Designing a minibinder against acyl carrier protein

The target is an acyl carrier protein from Hyphomicrobiales, a member of the family that carries growing acyl chains during fatty acid synthesis. Its site is largely helical, with nonpolar residues among many acidic ones.

Target sequence: MLEGIEPDTLERLLDLVAKEGMVERDALKPDASFEDLGIESADMVVILMAIEEEFGVYIPVDGELAEATTVGDFLKVLSERMKEGAA

Starting binder, 71 residues: QSPKGWVAREGMSLEELQDFQDSLKDYIKETKRKGTLNRKDFIKFLLKFDKHLSKEKRDYAINRFLQKYVN

The binder's helix 1 sets W6 against target F34, M44, V61 and L65. Helix 2 runs over target V45, M49 and the Y58 to D62 loop, while helix 4 faces target E20 and D43. All structures and binding effects here are predicted, and none is measured. The starting binder is the first lead.

What is the predicted binding consequence of the E10G, Q18S variant? Binding is essentially unaltered, so the lead stays. In helix 1, glycine removes a negative charge near target E40 and hydrogen bonds to target S41 through its backbone. In helix 2, S18 touches target D62 but loses glutamine's hydrogen bond to it.

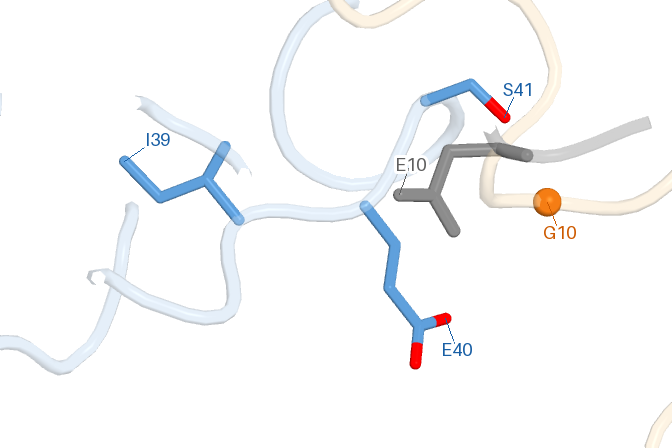
E10G beside target I39, E40 and S41, with the old side chain gray, the new orange and target residues blue. Each close-up shows one of several predicted models, with close polar atoms joined by dashes; the text goes by what most predictions agree on, which may be fewer bonds.

Do K25R and R64F make this a weaker binder? No, a stronger one by prediction, and it becomes the current lead. R25 in helix 2 keeps lysine's contact with target M49 and salt bridge to E52, and also reaches Y58. F64 in helix 4 trades a salt bridge with target E20 for packing against L16, E20 and A50. Either mutation could account for the gain.

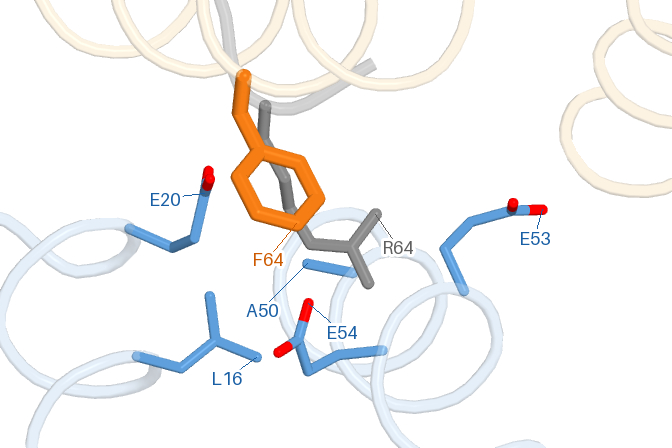
R64F near target L16, E20 and A50, with the old binder laid onto the new pose.

How does the W6N, R25K, K68N variant stack up against the current lead? Far behind in predicted binding, with no reliable placement on the target. It gives up the tryptophan ring among target F34, M44, V61 and L65, arginine's reach to target Y58 and K68's contact with target E53. Losing the ring is a plausible cause, though not an isolated one.

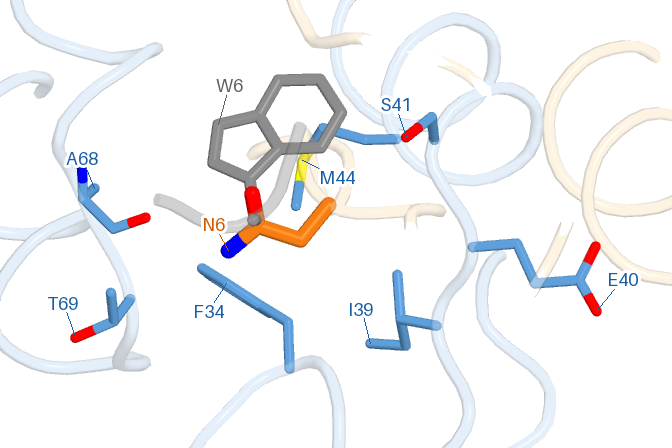
W6N laid onto the earlier pose, near target F34, S41 and M44.

Would the L24K, F64W variant bind less well than the current lead? Yes, it is expected to bind far less well, and its bound position is uncertain. Lysine puts a charge where leucine met the nonpolar target M49, and tryptophan may be too bulky for phenylalanine's place against target L16, E20 and A50.

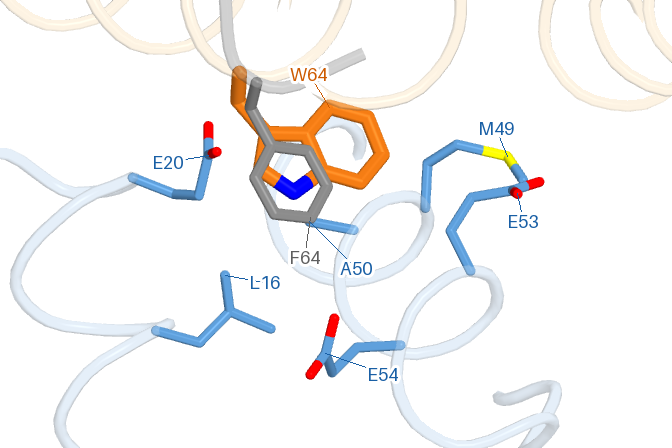
F64W laid onto the earlier pose, near target L16, E20 and A50.

What do G5S, D50Y and F64R mean for binding? Predicted binding is greatly enhanced, and all three carry forward in a shifted pose. The restored R64 forms salt bridges with target E20 and D43, hydrogen bonds to the E20 backbone and lies against M22. Loop residue S5 bonds to the target A66 backbone, as glycine did, and adds contact with E67. Y50 in helix 3 only grazes target A42, where aspartate had no steady partner. Arginine suits its acidic neighbours, but the credit cannot be assigned.

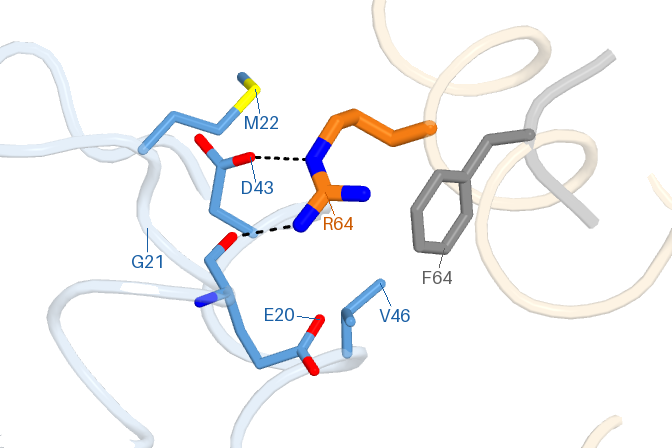
F64R near target E20, M22 and D43, with the old binder laid onto the new pose.

Do F65L and K68E weaken the binder? Yes, in the prediction, so neither is kept. In helix 4, F65 covers target A42, V45 and V46, whereas leucine reaches only V46. E68 loses lysine's salt bridges to target E20 and E53 and sets a like charge near E20. Both changes probably cost something.

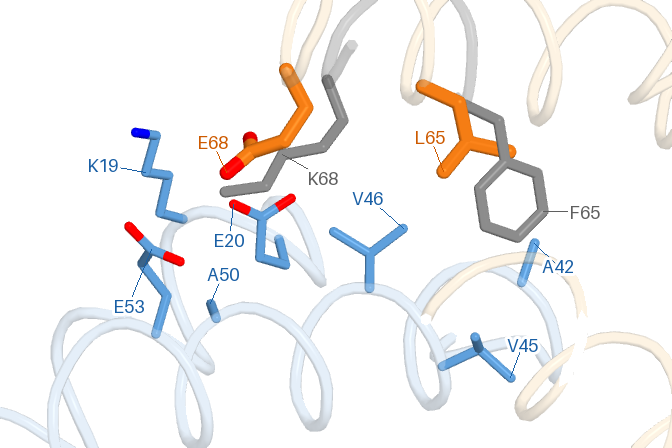
K68E and F65L with target E20, A42, V45, V46 and E53.

How does the E10D, K68E variant compare with the current lead? It falls far behind in computed binding. E68 again replaces two salt bridges with likely repulsion, and here loses contact with target V46 too. The shorter D10 keeps its hydrogen bonds to target S41 but no longer nestles against E40 and S41. Binder Y60 also lets go of target D43.

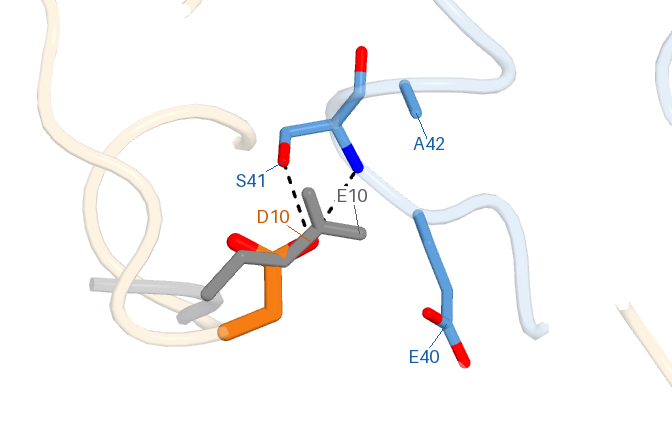
E10D with target E40, S41 and A42.

Would the R25D, Y60D variant bind less well than the current lead? Yes, far less well by prediction, with no dependable pose. R25 pairs with target E52, and Y60 in helix 4 rests on target E40 and hydrogen bonds to D43. Aspartates at these positions would face acids, which presumably repel them.

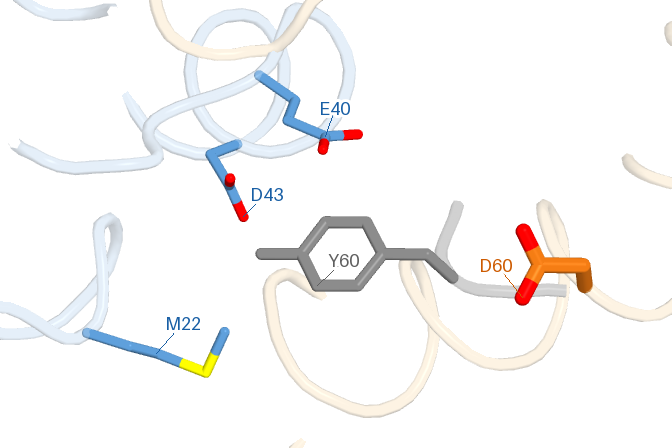
Y60D laid onto the earlier pose, near target M22, E40 and D43.

What happens to binding with R25Q and Y50E? It is predicted to drop sharply, and no clear bound arrangement emerges. Neutral glutamine cannot replace arginine's salt bridge to target E52 and may lose its contacts with M49 and Y58. Y50 only brushes target A42, but glutamate adds negative charge against an acidic partner.

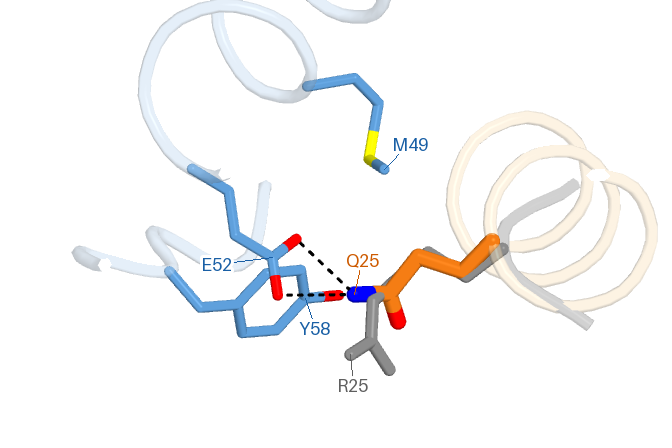
R25Q with target M49, E52 and Y58.

Do K32Y and K57D make this a weaker binder? No, modelled binding is about unchanged, and the current lead stays. K32 in helix 2 skims target E53, and K57 in helix 4 forms a salt bridge with target E40. Neither replacement makes steady contact, which suggests that both interactions are dispensable.

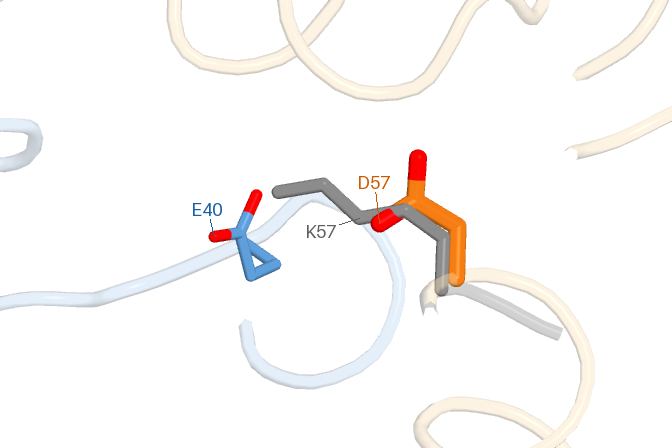
K57D with target E40.

Where does the L24Y, K32I variant stand against the current lead? Far behind on predicted binding. Tyrosine extends leucine's contact with target M49 to V45 and V46, while binder R25 loses its own contact with M49. I32 has no steady partner. Since losing K32 was tolerated before, crowding by Y24 is the likelier cause, despite its added contacts.

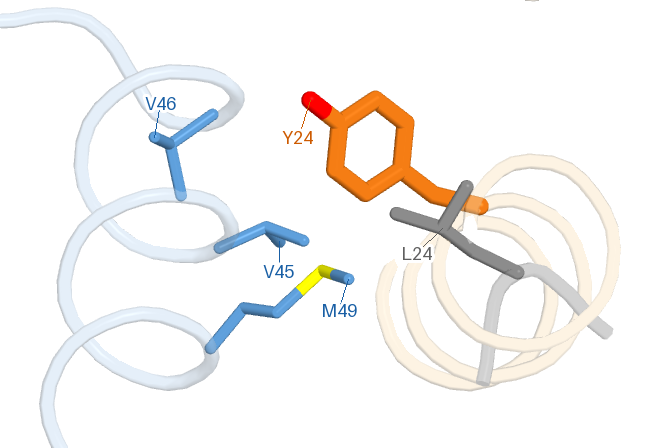
L24Y with target V45, V46 and M49.

Would the S5V, D22I, K68H variant bind less well than the current lead? Yes, much less well in the model, which cannot place it reliably. All three positions make polar links in the lead: S5 to the target A66 backbone, D22 in helix 2 to target Y58, and K68 to target E20 and E53. Isoleucine's side chain cannot hydrogen bond, and mostly neutral histidine is probably a poor substitute for lysine.

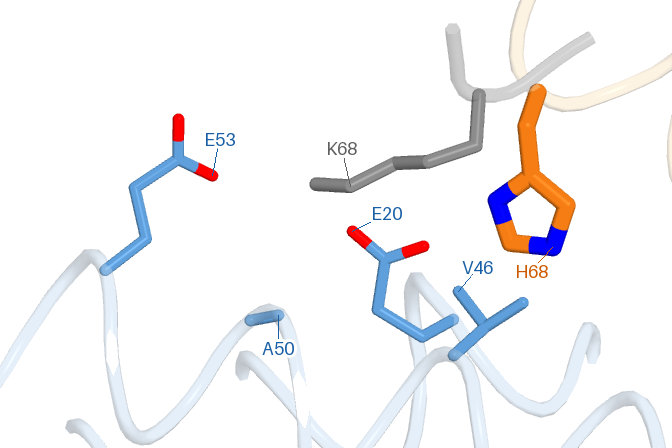
K68H laid onto the earlier pose, near target E20, V46 and E53.

What is the binding consequence of D22L, F65Y and K68I? A large predicted reduction. L22 touches target Y58 without the hydrogen bond. Y65 gains a bond to the target A42 backbone but leaves V45, and I68 keeps target V46 but forfeits both salt bridges. The lost charge fits the earlier results at position 68, though it again has company.

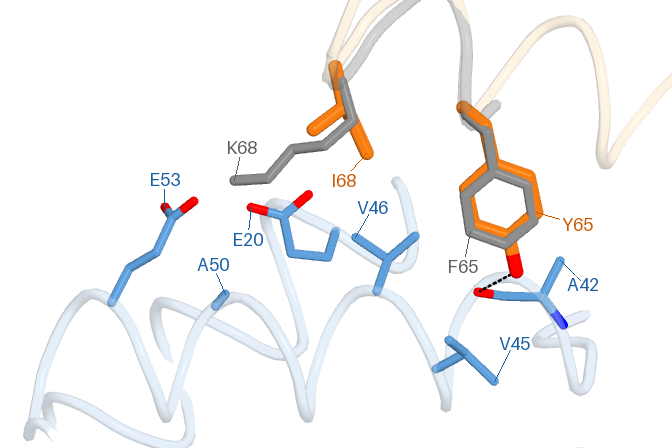
F65Y and K68I with target E20, A42, V45, V46 and E53.

Do S2P, E10D and K32R weaken the binder? No, computed binding is about the same, and none is kept. Loop position 2 has no steady target contact either way. D10 stays near target E40 and bonded to S41, while R32 forms a salt bridge with target E53 to no evident benefit. Tolerance of E10D here points to K68E as the main liability in their earlier pairing.

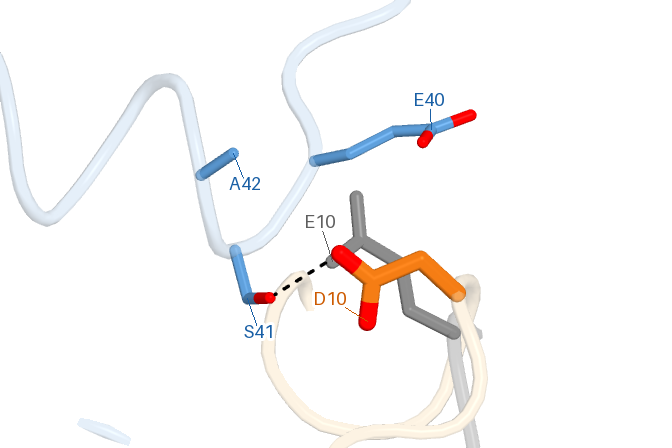
E10D beside target E40, S41 and A42.

How does the W6F, E10S variant stack up against the current lead? Ahead in predicted binding, so it takes over. F6 keeps target S41, M44, V61 and L65, but loses F34, A66 and the hydrogen bond to the L65 backbone. S10 gives up its bonds to target S41 and removes the like charge beside E40. Less repulsion might help, but the E10G variant removed that charge without a gain, so the contacts do not fully explain this result.

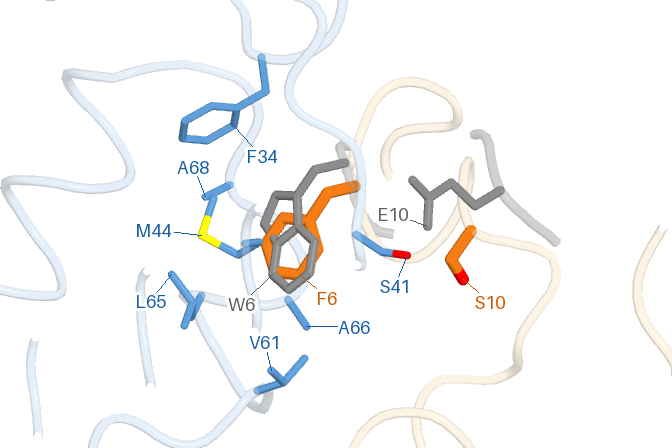
W6F and E10S with target F34, S41, M44, V61 and L65.

Would the F6W, R9K, Q18S variant bind less well than the current lead? No, it is expected to bind about as well, and the lead stands. Tryptophan regains target F34 and the L65 backbone bond. In helix 1, K9 pairs with target E35 but drops arginine's links to I39 and E40. S18 bonds to target D62, whereas glutamine held the V61 backbone. Gains and losses may cancel.

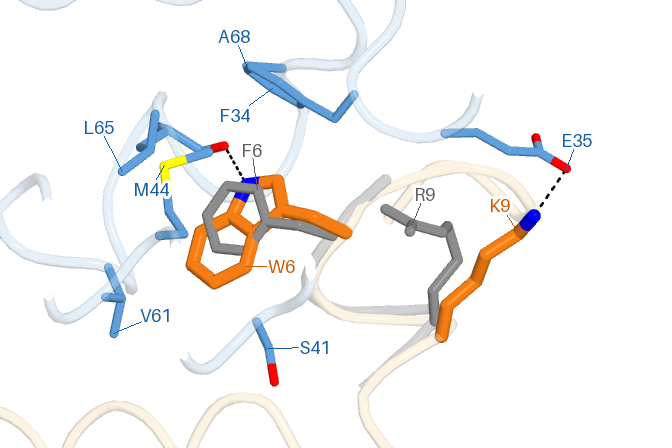
F6W and R9K with target F34, E35, M44 and L65.

What do V7I, R9P and Q67I do to binding? They reduce it in the prediction. None of the new residues contacts the target steadily. Gone are V7's contact with target A66, R9's links to target E35, I39 and E40, and Q67's faint touch on target M22. Proline may also distort helix 1.

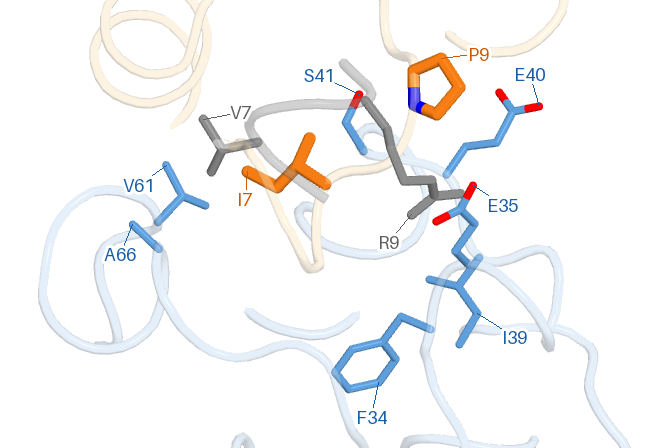
R9P and V7I with target E35, I39, E40 and A66.

Do Q1Y and F65W make this a weaker binder? Yes, far weaker as modelled. At the chain's tip, Y1 meets target E67 more fully than glutamine did. W65 keeps target V46 but exchanges A42 and V45 for M49. Binder I28 loses target M49 and binder F6 loses target L65, suggesting that the larger ring disturbs the wider fit.

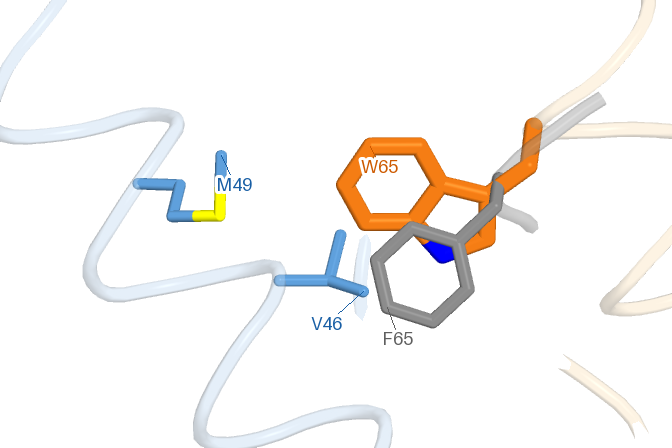
F65W near target V46 and M49, with the old binder laid onto the new pose.

The best design overall is the W6F, E10S variant, predicted to bind far better than the start. It differs from the start by G5S, W6F, E10S, K25R and D50Y, and its interface is modelled with confidence.

Final sequence: QSPKSFVARSGMSLEELQDFQDSLRDYIKETKRKGTLNRKDFIKFLLKFYKHLSKEKRDYAINRFLQKYVN

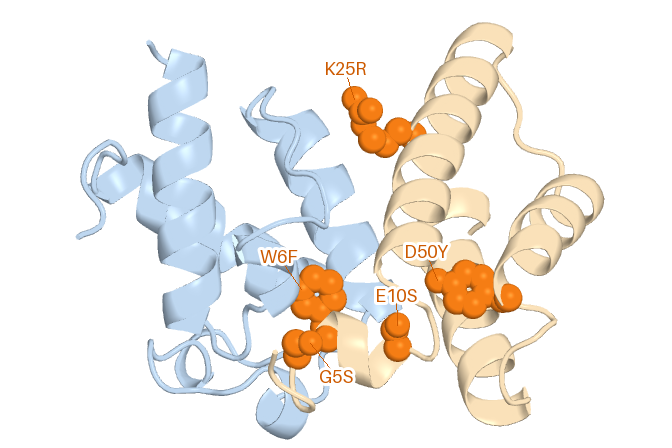
The final complex, with the target pale blue, the binder pale orange and side chains that differ from the start as orange spheres.

The predictions favor a binder that fits the target's nonpolar patches closely and meets the surrounding acids with positive charge. For the fit, they favor phenylalanine or tryptophan at binder position 6 against target M44, V61 and L65, leucine at 24 against target M49, and phenylalanine at 65 over target A42, V45 and V46. For charge, they favor arginine at 25 by target E52, arginine at 64 between target E20 and D43, lysine at 68 by target E20, and a basic residue at 9 near target E35 and E40. Hydrogen bonds from binder S5, D22 and Y60 appear to support these anchors, while positions 10, 18, 32 and 57 are more forgiving.

The predictions disfavor acids at binder positions 25, 60 and 68, losing the ring at 6, proline at 9, charge or extra bulk at 24, and a smaller, larger or more polar residue at 65. Because every variant combines mutations, each of these preferences is an inference from the series as a whole.